Variants of a minibinder against an ArsC family protein

The starting design is an 88-residue minibinder that lays its first two helices against an ArsC family protein. The structures and binding outcomes described here are computed predictions, with no measurements behind them.

Target: MRFLGLKSCDTCRKALAALHAQGITPQVIDVRADGLDADDIQAIVAAFGDSAVNRASTTWRGLSEDARAQDTAALLAAYPTLMKRPVIATDDGWTIGWKPDVQAKYLRA

Starting design: NNFANLSEGEKEAAIEEYQSLDRRMRRAIKAIRMFRERGNRRLVRIVKEPLREMQARFLELRKAGVPSEEDKRQGTEVLADTKEVLAQ

Structure prediction before any mutation:
Amino acid sequence: MRFLGLKSCDTCRKALAALHAQGITPQVIDVRADGLDADDIQAIVAAFGDSAVNRASTTWRGLSEDARAQDTAALLAAYPTLMKRPVIATDDGWTIGWKPDVQAKYLRA
Amino acid sequence: NNFANLSEGEKEAAIEEYQSLDRRMRRAIKAIRMFRERGNRRLVRIVKEPLREMQARFLELRKAGVPSEEDKRQGTEVLADTKEVLAQ
Repeated sequence: MRFLGLKSCDTCRKALAALHAQGITPQVIDVRADGLDADDIQAIVAAFGDSAVNRASTTWRGLSEDARAQDTAALLAAYPTLMKRPVIATDDGWTIGWKPDVQAKYLRA
Repeated sequence: NNFANLSEGEKEAAIEEYQSLDRRMRRAIKAIRMFRERGNRRLVRIVKEPLREMQARFLELRKAGVPSEEDKRQGTEVLADTKEVLAQ
């Protein structure tokens, strides 16, 4: 299991705490500190398309109109902190966010 | 702004920033090469901008003496690759 997120993200911290409580220890990738691997960007775009970009983020608000008009792959490559988080990769596929439907996939009641 | 004159906490932060830049630059280089291979010249241009900013900061930290000998050796490789992809 690979967990793509940010150290400063409350949702990511809650998700990791919940996974750890289940005895799950993912490989954690901080996209600000580590960047996004190009193969991961391709998989994220294939799974989530334009919805992978957090257009409510401070990173987005700091972009020029020309930057905002770029394809999702380029946006994530240039500005990894635009990625909605967490993104979780397993052998069974990829998920984005930590809403109840995602939680039900990884957590036992 | 010599590394030797920094506090212990400032030294640790500078080393972490350098190592983070090394990783992020390698990711950006891979993305540029992939987009270039696919003929996406516009996407290459957009990733080049943050790569140039990272390169400038990376060189600044090297001049300040931040990297260990091991980190410096590895960083020489990423600098050569950065120069190559930015020149194309």

Binder helix 1 follows the target's acidic stretch from A33 to Q42, with R23 forming a salt bridge to target D34, and K30 to target D37 and D39. Binder F35, also on helix 1, joins R42, L43, I46 and P50 of helix 2 on an alanine-rich target surface between Q70 and A78.

(1) A31->L, in helix 1, is predicted to weaken binding greatly. The alanine only grazes target A38 and A77, and with leucine the binder cannot be placed reliably. There may be too little room for the larger side chain.

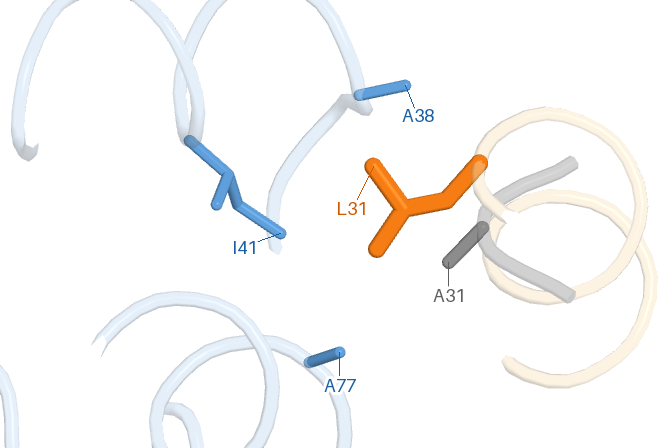
A31->L beside target A38, I41 and A77, with the old side chain gray, the new one orange and target residues blue. Only one of the repeated predictions is pictured each time, with dashes for its possible hydrogen bonds; the text follows the consensus of the predictions, so the two can differ.

(2) F35->N with L43->A is expected to hurt. Binder F35 originally covers target A73, A74 and A77, while L43 rests on target D71 and A74. The candidate has no dependable binding mode, perhaps through loss of nonpolar surface, though neither mutation can be singled out.

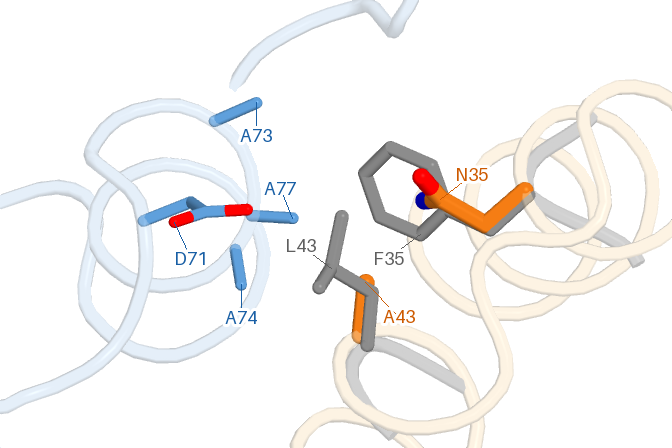
F35->N and L43->A, overlaid on the earlier pose, with target D71, A73, A74 and A77.

(3) With I46->F, in helix 2, predicted affinity rises sharply, and this candidate becomes the running best. Isoleucine meets only target Q70, whereas phenylalanine also reaches A67, A74, L75, A78 and Y79. The ring appears to fill a largely hydrophobic patch that the shorter, beta-branched side chain misses.

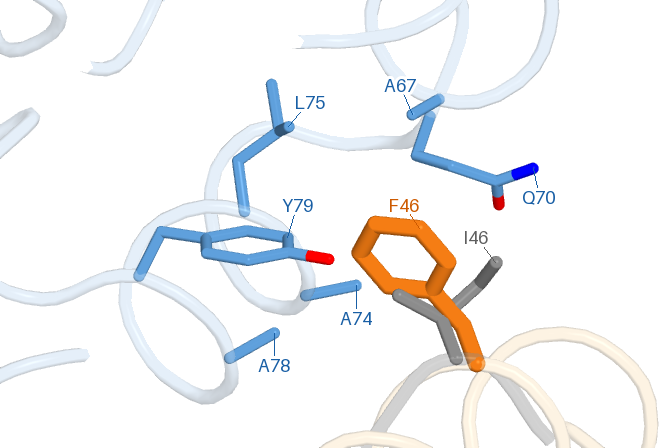
I46->F among target A67, Q70, A74, L75, A78 and Y79.

(4) Pairing A31->L with M34->V is predicted to diminish binding severely. Leucine now presses against target D37, A38, I41 and A77, while valine keeps methionine's contact with target A38 but loses Q42. Despite new salt bridges elsewhere, binder S20 loses its hydrogen bond to target A33, suggesting that bulk at position 31 displaces helix 1.

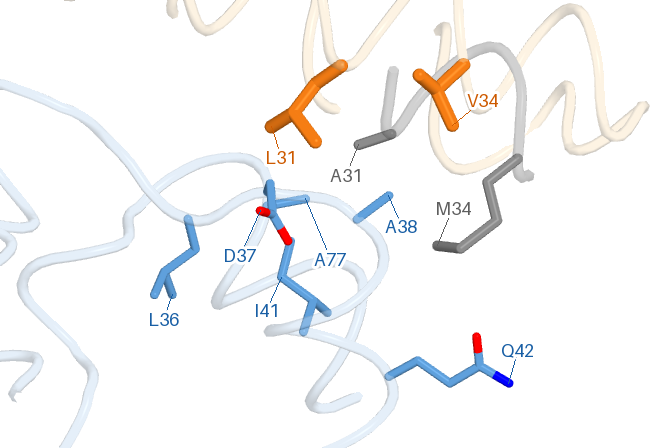
A31->L and M34->V with target D37, A38, I41, Q42 and A77.

(5) F46->E is predicted to be very harmful. The ring's broad contact around target L75 and Y79 gives way to an uncertain placement of the binder. Burying a carboxylate in that nonpolar patch is probably costly.

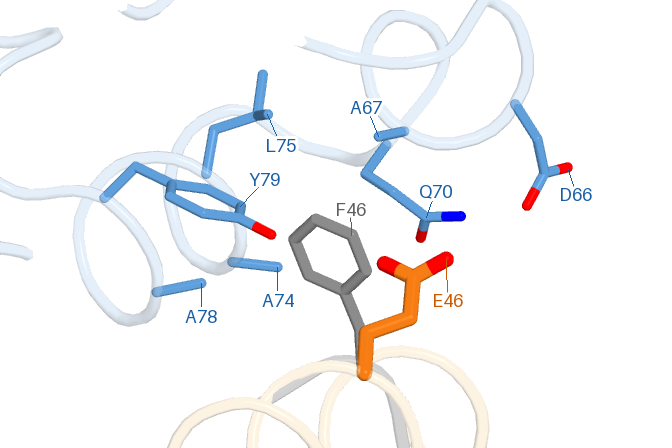
F46->E, overlaid on the earlier pose, near target D66, Q70, L75 and Y79.

(6) On R27->F, in helix 1, predicted affinity falls steeply. Arginine lies along the target loop of G35, L36 and D37, but phenylalanine yields no convincing complex. A nonpolar ring seems poorly suited to the loop's backbone and acidic groups.

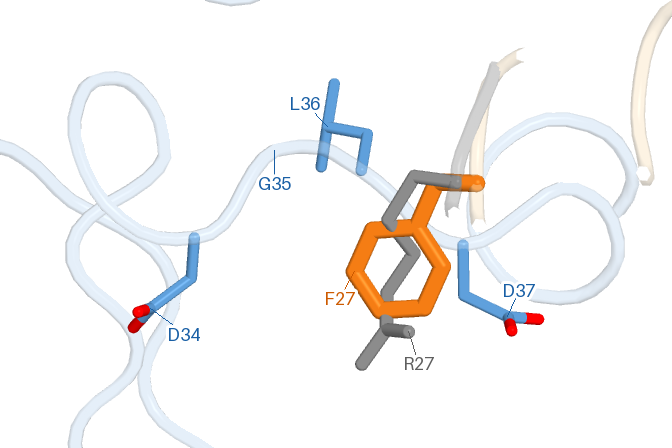
R27->F beside target D34, G35, L36 and D37.

(7) R27->H with L43->A is predicted to boost binding, and both mutations enter the running best. Histidine keeps the loop contacts and adds a hydrogen bond to the backbone of target D34. Alanine gives up leucine's packing against target D71 and A74, only brushing Q70 and A74. The new bond may contribute, but neither mutation is tested alone.

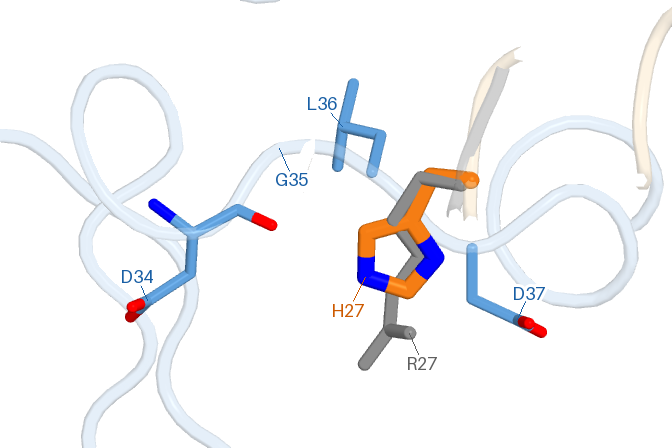
R27->H along target D34, G35, L36 and D37.

(8) M34->I is predicted to be harmless, without improving on the running best. Methionine rests against target A38 and Q42, whereas isoleucine scarcely reaches A38. This helix 1 contact apparently contributes little.

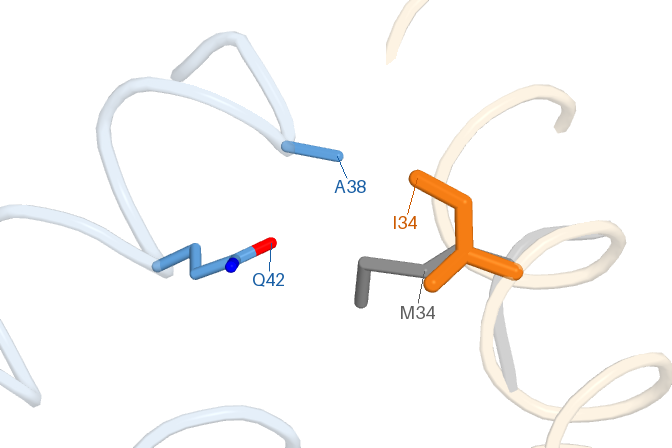
M34->I with target A38 and Q42.

(9) R38->D, further along helix 1, is expected neither to help nor to hurt, and is not kept. Arginine's hydrogen bond to target Q42 disappears, and aspartate finds no lasting partner. Tolerance of a charge reversal suggests a peripheral position.

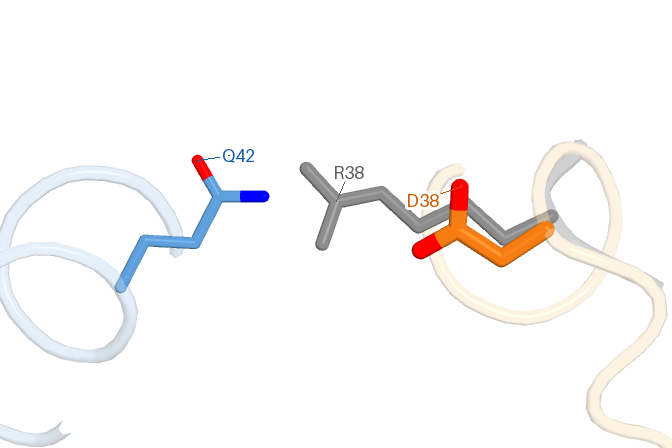
R38->D with target Q42.

(10) H27->N with F46->L leaves predicted affinity about level, so the running best stands. Asparagine preserves the hydrogen bond to target D34's backbone, although its packing narrows to L36. Leucine reaches the same target residues as phenylalanine. The bond may matter more at position 27 than broad packing does.

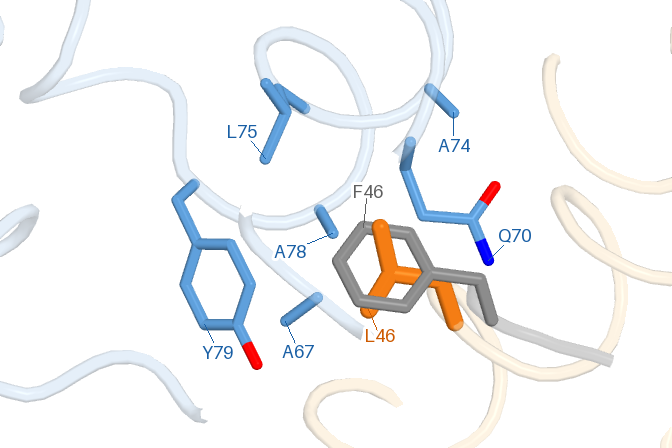
F46->L among target A67, Q70, A74, L75, A78 and Y79.

(11) F46->L alone is predicted to be neutral and is not carried forward. Leucine again covers phenylalanine's patch, and binder V47 gains contact with target A78. An aromatic ring thus seems unnecessary, while the contrast with isoleucine points to the importance of shape.

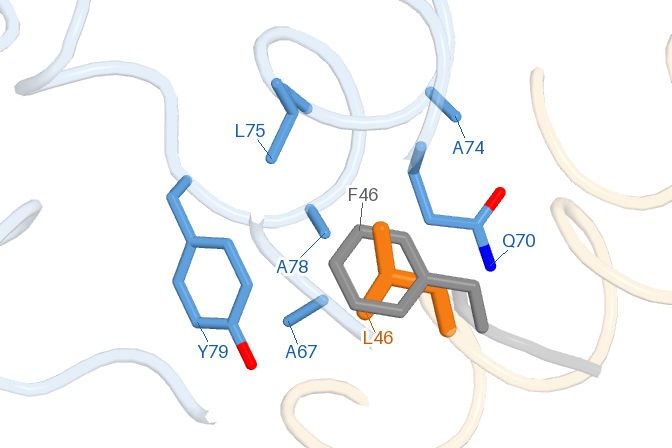
F46->L with target A67, Q70, A74, L75, A78 and Y79.

(12) F46->N is predicted to weaken binding. Asparagine touches and hydrogen-bonds to target Q70 but abandons the rest of the patch. New salt bridges from binder R42 and R45 to target D66 apparently cannot replace the hydrophobic burial.

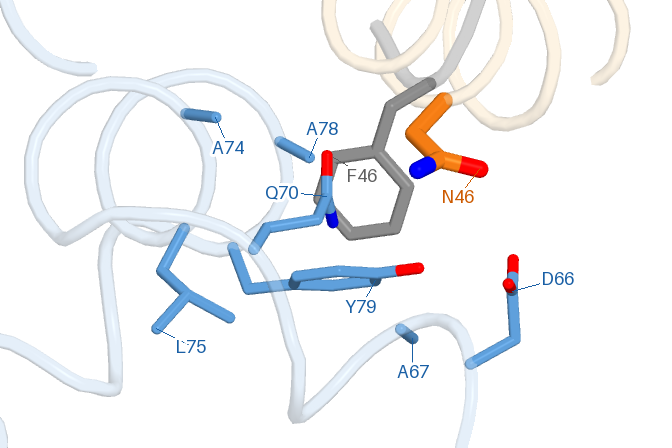
F46->N near target D66, Q70, L75 and Y79.

(13) Combining H27->E and A31->G is expected to hurt greatly. Glutamate stays on the loop but loses the backbone hydrogen bond and brings negative charge close to target D37. Glycine only skims target A38, and binder K30 loses its salt bridge to target D39. Charge repulsion and a helix loosened by glycine could both contribute.

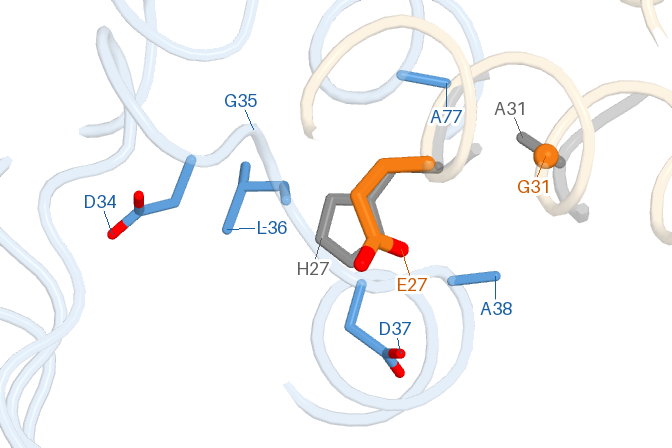
H27->E and A31->G with target D34 through A38 and A77.

(14) With F35->M, predicted affinity hardly moves, and the running best keeps phenylalanine. Methionine retains target A74 but loses A73 and A77, while binder N40 gains a hydrogen bond to target D71. A flexible nonpolar side chain seems adequate here.

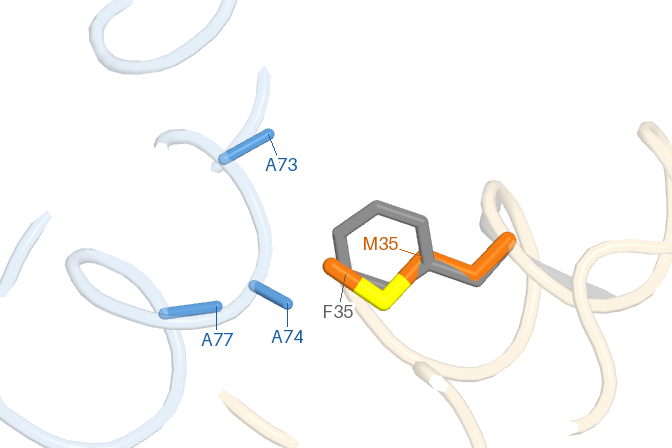
F35->M beside target A73, A74 and A77.

(15) R23->F together with F35->L is predicted to diminish binding greatly. Phenylalanine leans on target D34 but cannot reproduce arginine's salt bridge to it or its hydrogen bond to the backbone of target A33. Leucine loses steady contact with target A73, A74 and A77. The lost polar bonds are a plausible cause, although the two effects are not separated.

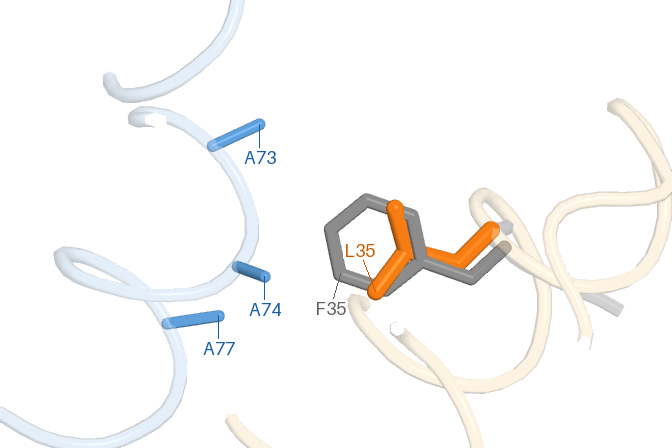
F35->L with target A73, A74 and A77.

(16) For H27->Y with V47->M, predicted affinity falls. Tyrosine lies across target D34 to D37 without histidine's backbone hydrogen bond. Methionine turns valine's faint contacts into packing against target A77 and A78, while binder P50 loses A78. Either the missing bond or crowding on helix 2 could be responsible.

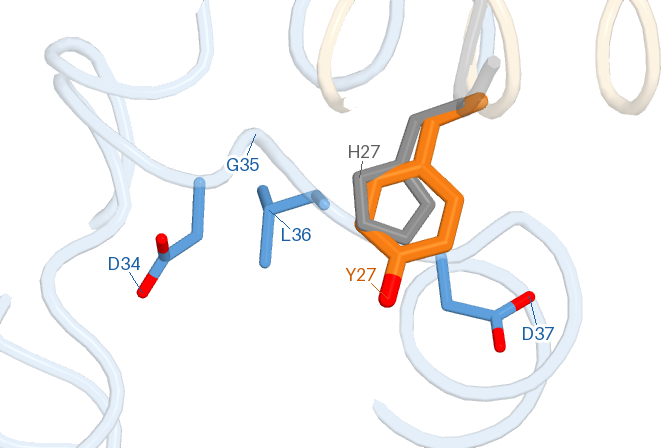
H27->Y along target D34, G35, L36 and D37.

(17) A43->I, in helix 2, is predicted to be harmful. Isoleucine settles on target A74, which alanine only brushes, but binder F35 loses target A74 and A77, and binder R42 loses target Q70. The added bulk seems to come at its neighbours' expense.

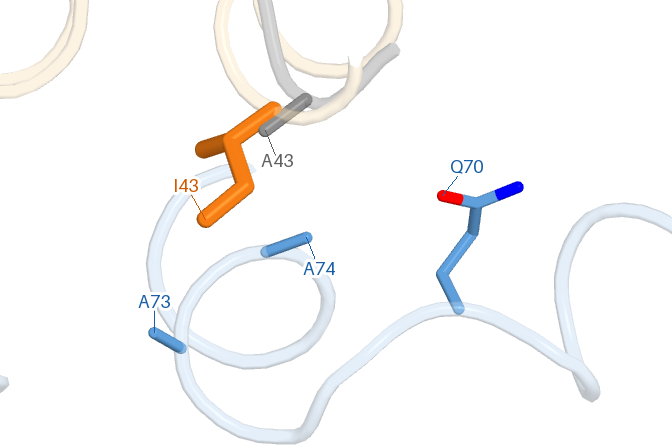
A43->I beside target Q70, A73 and A74.

The best design overall is candidate 7, carrying R27->H, L43->A and I46->F. Its interface is modelled with confidence, and its predicted binding is far stronger than that of the starting design.

Final design: NNFANLSEGEKEAAIEEYQSLDRRMRHAIKAIRMFRERGNRRAVRFVKEPLREMQARFLELRKAGVPSEEDKRQGTEVLADTKEVLAQ

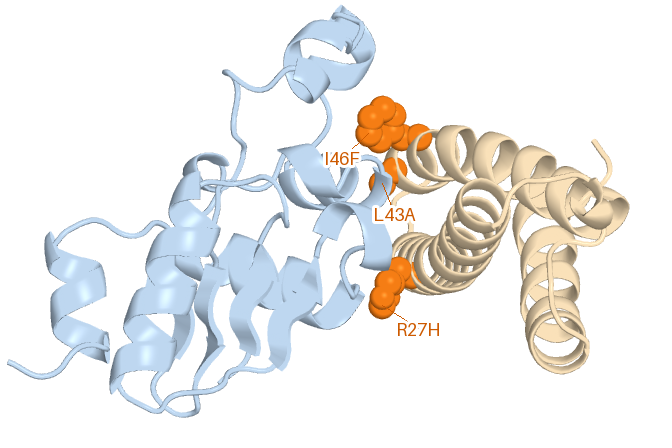
The final complex, with the target pale blue, the binder pale orange and side chains that differ from the start as orange spheres.

Against this target, the predictions most clearly favor phenylalanine or leucine at binder position 46, reaching the hydrophobic patch around target L75 and Y79. Isoleucine, asparagine and glutamate all fare worse there. Along the acidic stretch, they favor histidine or asparagine at binder position 27, bonded to the backbone of target D34, and the retention of binder R23 and K30 opposite the aspartates, although this support comes from paired mutations and contacts.

The predictions also favor alanine at binder positions 31 and 43 and phenylalanine or methionine at 35, while 34 and 38 tolerate the changes tried. They argue against added bulk at 31 or 43 and phenylalanine at 27. Less certainly, because each comes with a second mutation, they also disfavor tyrosine or glutamate at 27, glycine at 31, and replacing the arginine at 23 with a nonpolar ring.